The target is a type III secretion system chaperone from Chlamydiota.

Target sequence: MHEHVKKIVKVLEIELPKQEKDKSYIIEITKELEVKIFDLDPGFYFLANIASCPNEKKEDLFIYLMRANLLGQGTGRCRIGMDMKEKFLTLSYLIDYEVNYIVFKEKFEDFVNYINFWKKEILLHKEKAESSIL

Starting minibinder sequence: SEEAEKEVEKKIEEINKKIMEEVKEEGIDPDSPEFFREVAKKLLTNPDLLKFAEEKGMLEPENENIFDGLVAYVMLKYRPEYVLNQ

The predicted pose of the binder on its target:
């Protein structure tokens, strides 16, 4: 896992992060795009915040996200969820077996693409909810 | 009322945990979309939950979105990342 992280940060042209106490690496691709990678030995777990959890008018959004999880539409093998403090909506991806760098890189790039997709979808959903007042 | 919503939320959480164990025992992979689908089916049709929600007024038309949203909220909360972070 350390070697995979080392290679991917070179591709991203960012500094190699130190491993956290919980065996994770924090990959800050941009200020608004951060991926936490847990080393499971074997395997890995990708986790990212994709939006703040709304305080109001959240029912329609939660139903939409639940349907996305149910149908697998736009999530691939990723799962939409919530962090333990219930402050953020999250995207996660779990592999419980050892992979080579080629597979790791492919899955990481796919995960980043889904983060960007869901950030846009959730923002659009929130804007429609705000503008639907008649 | 906010009290009724919290009571229904707690009931949904309780039943969801039982259903998650039932679906795991059926041999469905917890990380699969199928697992999420099977839990959702069992939760949304659970007679004890529906009776409790009805008693709390959550099945009235004006509260329908609130109830559905609480179910969705609980299902989003119980994900593999919660297991890894405990």
């Amino acid at each position: 896992m350390h070697e995979h992280v080392k290679k991917i940060v070179k591709v991203l042209e960012i500094e190699l992060p130190k491993q956290e106490k919980d065996k994770s690496y924090i990959i800050e691709i941009t200020k608004e795009l951060e991926v936490k990678i847990f080393d499971l030995d074997p395997g890995f777990y990708f986790l990212a915040n994709i939006a703040s959890c709304p305080n109001e008018k959240k029912e329609d959004l939660f139903i939409y996200l639940m349907r996305a999880n149910l149908l697998g539409q736009g999530t691939g093998r990723c799962r939409i969820g919530m962090d333990m403090k219930e402050k953020f909506l999250t995207l996660s991806y779990l592999i419980d077996y050892e992979v080579n760098y080629i597979v790791f890189k492919e899955k990481f790039e796919d995960f980043v693409n889904y983060i960007n997709f869901w950030k846009k979808e959730i923002l659009l959903h929130k804007e429609k909810a705000e503008s639907s007042i008649l | 009322s906010e009290e009724a919503e919290k009571e229904v939320e707690k009931k949904i959480e309780e039943i969801n945990k039982k259903i998650m164990e039932e679906v795991k025992e059926e041999g469905i992979d917890p990380d699969s979309p199928e697992f999420f689908r099977e839990v959702a089916k069992k939760l949304l049709t659970n007679p004890d939950l529906l009776k409790f929600a009805e008693e709390k007024g959550m099945l009235e038309p004006e509260n329908e979105n609130i109830f559905d949203g609480l179910v969705a909220y609980v299902m989003l909360k119980y994900r593999p990342e919660y297991v890894l972070n405990q």

All structures and binding effects described here are computed predictions, and none has been measured.

The first candidate carries D68M, replacing a helix 4 aspartate that lies against target I63. It is predicted to bind more tightly and becomes the working design. The methionine keeps the I63 contact while the binder shifts on the target. A nonpolar side chain probably suits isoleucine better than a carboxylate does.

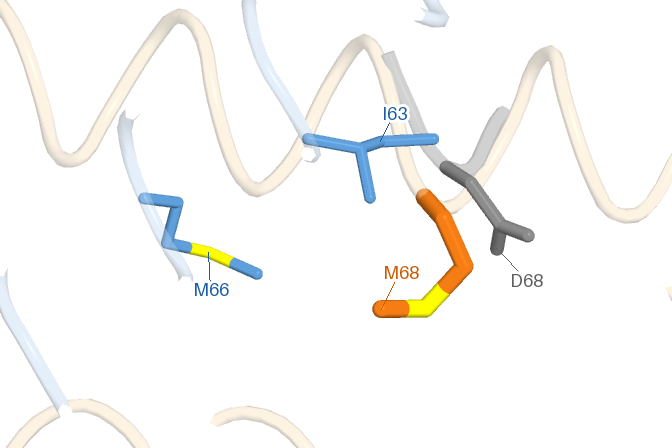
D68M with target I63 and M66; close-ups show the old side chain in gray, the new one in orange and target residues in blue. Only one of the repeated predictions is pictured each time, with dashes for its possible hydrogen bonds; a bond that most other predictions lack is treated as absent in the text.

Y73K replaces a helix 4 tyrosine that touches target F62, M82 and E86 and hydrogen-bonds to E86. Predicted binding is much weaker, and the binder cannot be placed reliably. The aromatic ring may supply packing that this version of the interface cannot spare.

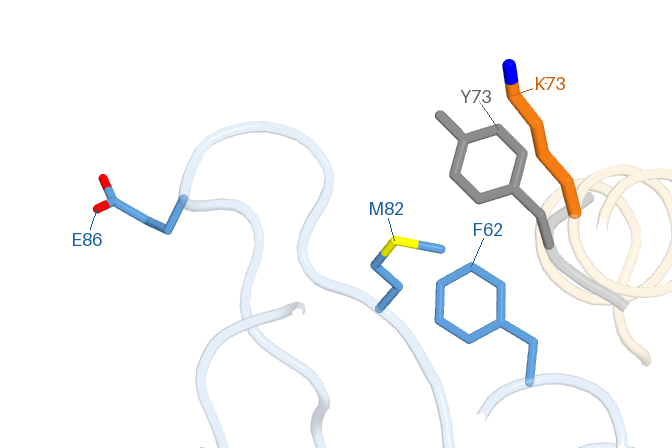
Y73K with target F62, M82 and E86.

M68W+G69R alters two neighbours in helix 4, the methionine on target I63 and a glycine that grazes target E59, F62 and I63. The candidate is far inferior by the score and has no dependable binding geometry. Crowding is plausible, though it cannot be assigned to either replacement.

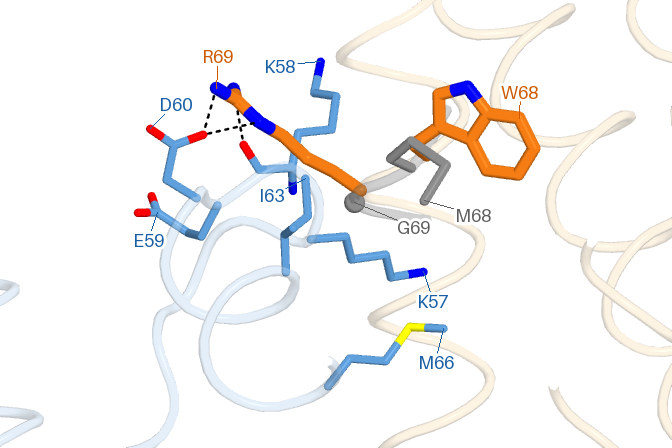
M68W+G69R with target K57, K58, E59, D60, I63 and M66.

In helix 2, F36D replaces a phenylalanine resting on target N69, L70 and R79. Predicted binding is stronger, and F36D joins D68M in the working design. The aspartate forms a salt bridge with target R79, while binder R37 gains a hydrogen bond to the backbone of target L70. Pairing with the arginine's charge appears to be worth more than the ring's packing.

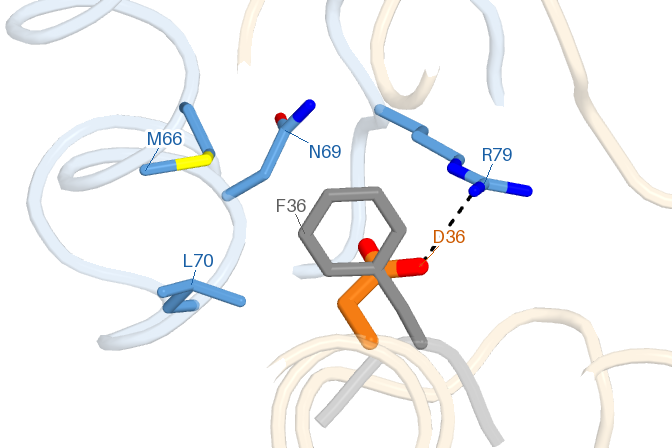
F36D with target M66, N69, L70 and R79.

E64K reverses the charge of a helix 4 residue that has no persistent target contact. It is predicted to be harmless but brings no gain and is not kept. The lysine also finds no lasting partner, which probably explains the indifference.

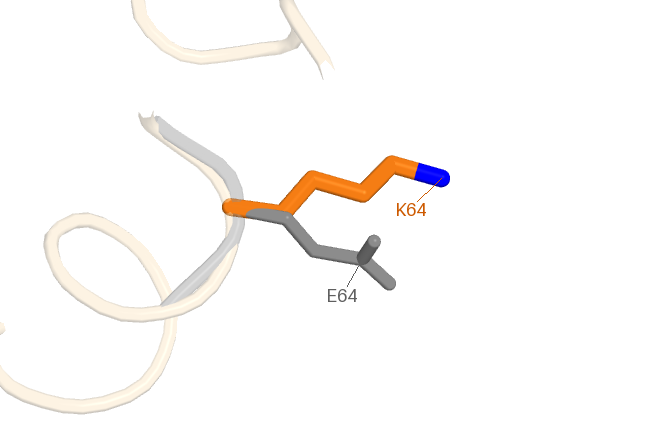
E64K, with no target residue near enough to be drawn.

L76F replaces a helix 4 leucine that sits against target F62, L65 and I80 and shares a backbone hydrogen bond with target M82. The candidate is predicted to bind far more weakly. The phenylalanine retains that bond and touches target F62, L65, M66 and G81, but not I80, and binder A72 loses contact with target I63. The ring may be too bulky for the helix to seat as before.

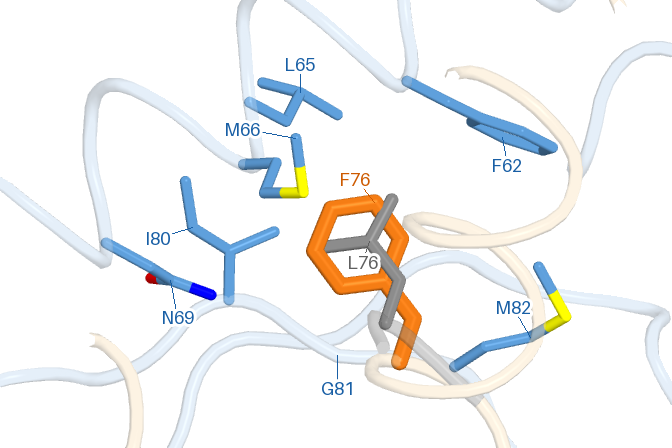
L76F with target F62, L65, M66, N69, I80, G81 and M82.

R79A shortens a binder loop arginine that hydrogen-bonds to the backbone of target M82. Predicted binding is about the same, and the working design keeps its arginine. The alanine touches the target's own R79, and binder L76 gains a contact with target M82. The original hydrogen bond seems dispensable or readily compensated.

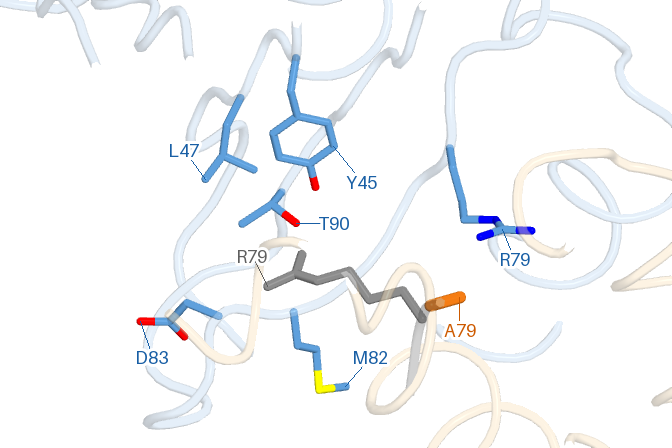
Binder R79A with target Y45, L47, R79, M82, D83 and T90.

A72G removes a helix 4 methyl group nestled among target F62, I63 and M66. The candidate is inferior by the score. Glycine only brushes F62 and M66, so the loss likely reflects poorer packing, perhaps together with glycine's low helix propensity.

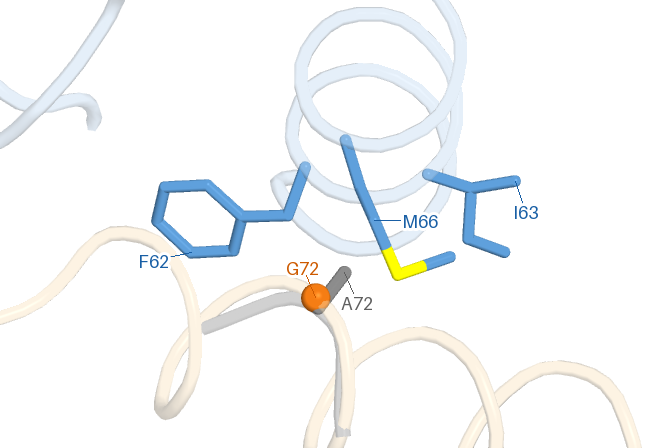
A72G with target F62, I63 and M66.

A40S adds a hydroxyl to a helix 2 alanine in contact with target L70. The replacement is predicted to be very harmful, and no trustworthy complex emerges. A polar group is probably costly to bury against leucine, whose side chain offers no hydrogen bond in exchange for lost water.

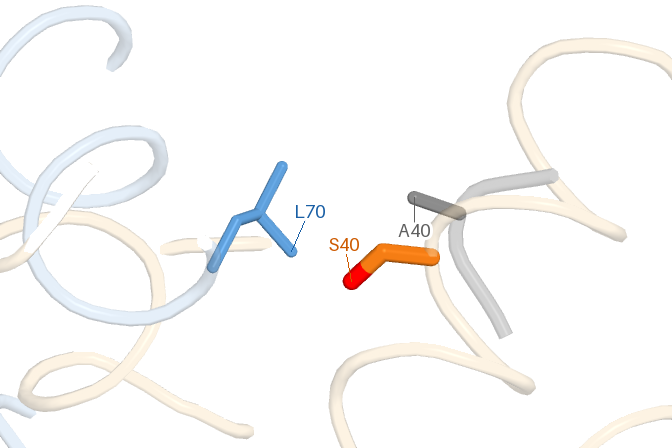
A40S, overlaid on the working design's pose, with target L70.

L76W puts tryptophan in place of the leucine that meets target F62, L65 and I80. Predicted binding is far weaker, with the binder's position left uncertain. As with phenylalanine, the likely problem is a large, rigid ring in a space that fits leucine.

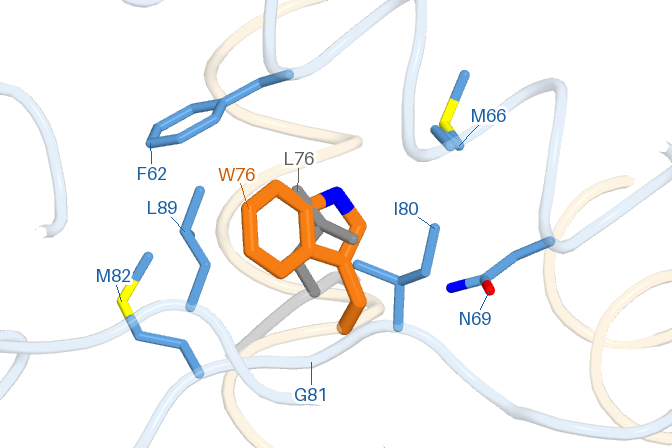
L76W with target F62, M66, N69, I80, G81, M82 and L89.

L76Q offers the same target residues a glutamine instead. This candidate is predicted to bind much more weakly and yields no well-defined complex. Glutamine is close to leucine in size, which suggests that the site requires nonpolar character as well as fit.

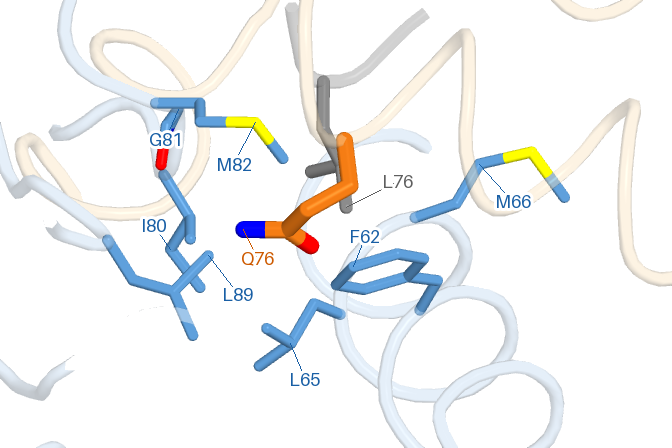
L76Q, overlaid on the working design's pose, with target F62, L65, M66, I80, G81, M82 and L89.

G69L+R79T replaces the glycine skimming target E59, F62 and I63 and the binder arginine bonded to the backbone of target M82. The pair is far inferior by the score. The leucine touches target K57 and F62, the threonine hydrogen-bonds to target R79, and binder N65 loses its hydrogen bond to target D60. Since R79A is tolerated, bulk at position 69 is the likelier cause, although no candidate isolates it.

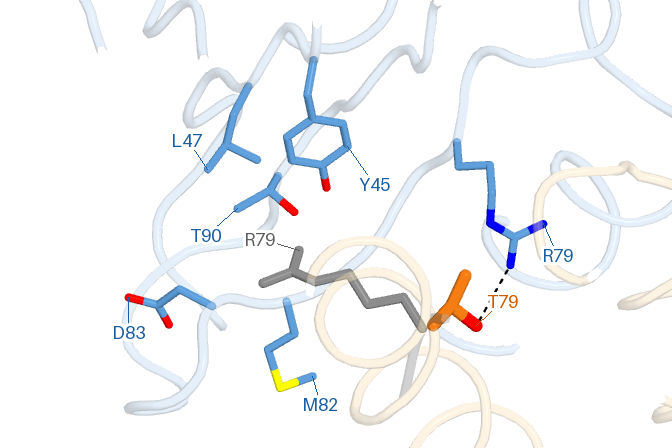
Binder R79T with target Y45, L47, R79, M82, D83 and T90.

D31M+D36A removes two aspartates, one in a loop against target L94 and the other salt-bridged to target R79. Predicted binding is essentially unchanged, and neither replacement is carried forward. Binder M31 still touches L94 and hydrogen-bonds through its backbone to target R79, while binder A36 meets target L70. These contacts may offset the missing salt bridge.

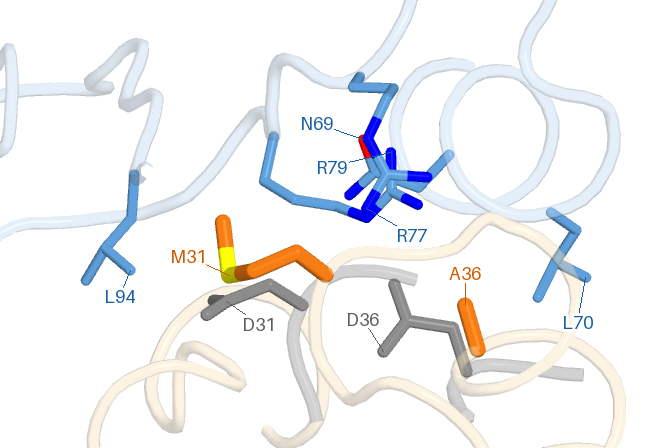
D31M+D36A with target N69, L70, R77, R79 and L94.

S32T changes a loop serine that only just reaches target R77. The candidate is equivalent by the score and is set aside. Threonine makes no consistent target contact, as might be expected of a peripheral position.

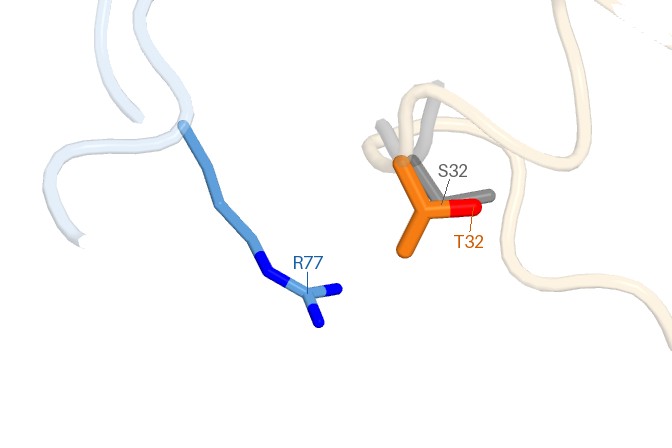
S32T with target R77.

D36K reverses the charge of the aspartate paired with target R79. It is predicted to be severely harmful, leaving no reliable placement of the binder. Lysine presumably turns an attraction to the arginine into a repulsion.

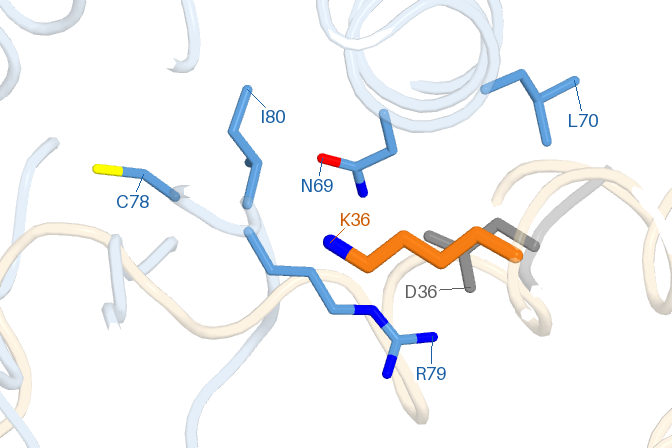
D36K, overlaid on the working design's pose, with target N69, L70, C78, R79 and I80.

D36Y+M68S replaces both that salt-bridging aspartate and the methionine on target I63. Predicted binding is much weaker. The tyrosine lies against target N69, L70 and R79, much as the original phenylalanine does, and the serine still touches I63. Losing the charge pair and shrinking a nonpolar contact could both contribute, in unknown shares.

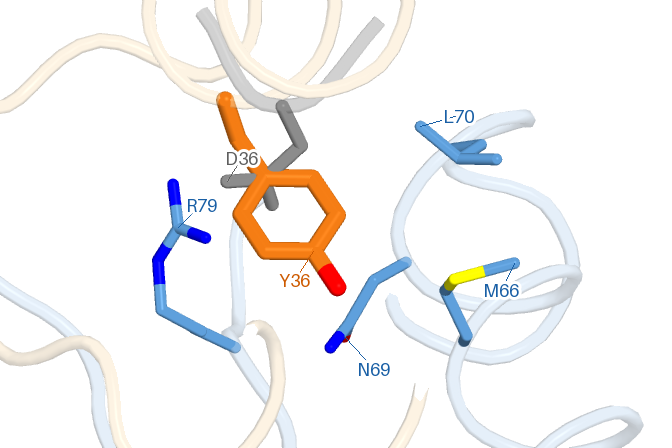
D36Y with target M66, N69, L70 and R79.

A40L+Y73K changes the alanine on target L70 together with the tyrosine on target F62, M82 and E86. The candidate is predicted to bind more tightly, and both replacements enter the working design. The leucine reaches target M66 as well as L70. The lysine keeps the tyrosine's packing partners and forms a salt bridge with E86, and binder K77 gains a contact with target M84.

Y73K thus fares very differently here than as a single replacement. Firmer anchoring through helix 2 may let the interface do without the ring and use the charge. The earlier candidate lacks F36D as well as A40L, however, so the difference cannot be credited to the leucine alone.

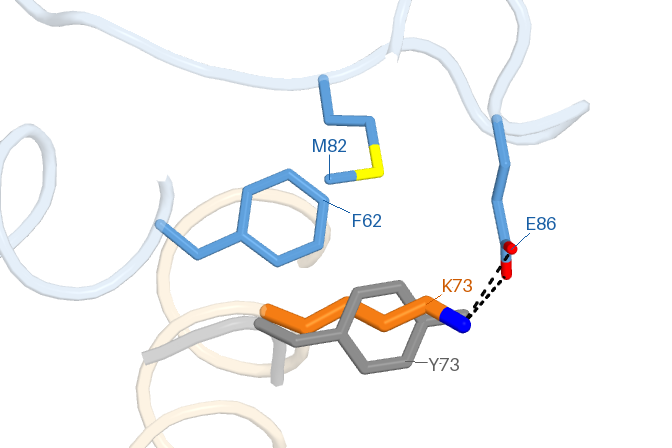
Y73K with target F62, M82 and E86.

L76S replaces the leucine that now contacts target F62, L65, I80 and G81. The candidate is far inferior by the score, and its bound arrangement is unresolved. Serine is probably both too short and too polar to fill this site.

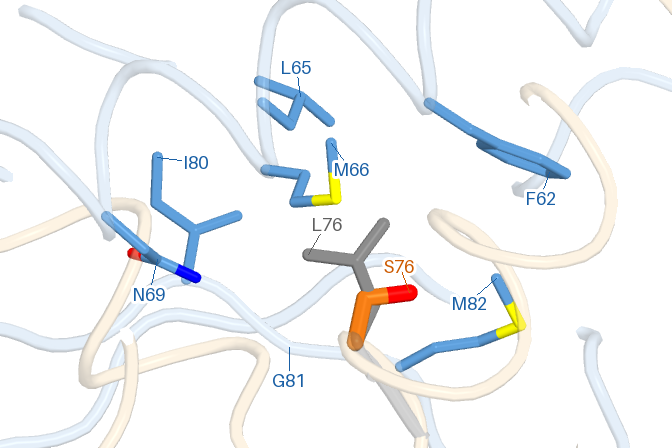
L76S, overlaid on the working design's pose, with target F62, L65, M66, N69, I80, G81 and M82.

D31N+P33Q alters the loop aspartate on target L94 and a helix 2 proline in glancing contact with target N69, L70, G72 and R79. The pair is predicted to be harmless, without a gain, and is not adopted. The asparagine keeps the L94 contact, the glutamine rests on G72, and the backbone of binder P30 gains a hydrogen bond to target R79. Extra contacts along this edge appear to add little.

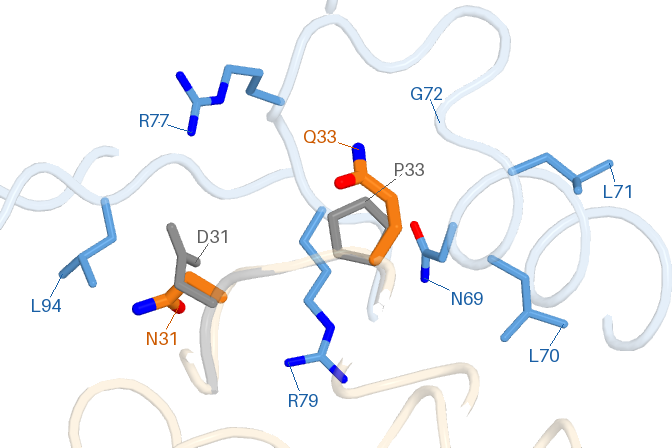
D31N+P33Q with target N69, L70, L71, G72, R77, R79 and L94.

The best design overall is F36D+A40L+D68M+Y73K. It is predicted to bind far more tightly than the starting design, and its interface is modelled with confidence.

Final sequence: SEEAEKEVEKKIEEINKKIMEEVKEEGIDPDSPEFDREVLKKLLTNPDLLKFAEEKGMLEPENENIFMGLVAKVMLKYRPEYVLNQ

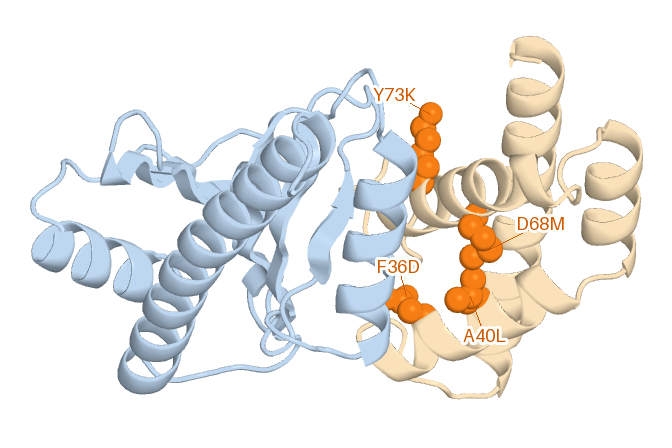
The final complex, with the target in pale blue, the binder in pale orange and side chains that differ from the start as orange spheres.

The predictions favor a binder whose helix 4 fits closely against the nonpolar surface formed by target F62, I63, L65, M66 and I80. Binder position 76 needs leucine among the residues tried, as both aromatic and polar alternatives bring large predicted losses. Alanine is preferred to glycine at position 72, and methionine to aspartate at 68. Position 69 is probably best kept small, although the evidence comes only from paired replacements. On helix 2, position 40 calls for a nonpolar side chain against target L70, with leucine present in the best design and serine to be avoided.

Around this core, the predictions favor complementary charges. Aspartate at binder position 36 suits target R79, whereas lysine is strongly disfavored and alanine is tolerated alongside D31M. Binder K73 and K77 both pair with target E86, but lysine at 73 is supported only in the presence of binder D36 and L40. Binder positions 31, 32, 33 and 64 accept the replacements tried with little predicted effect, as does position 79 with alanine.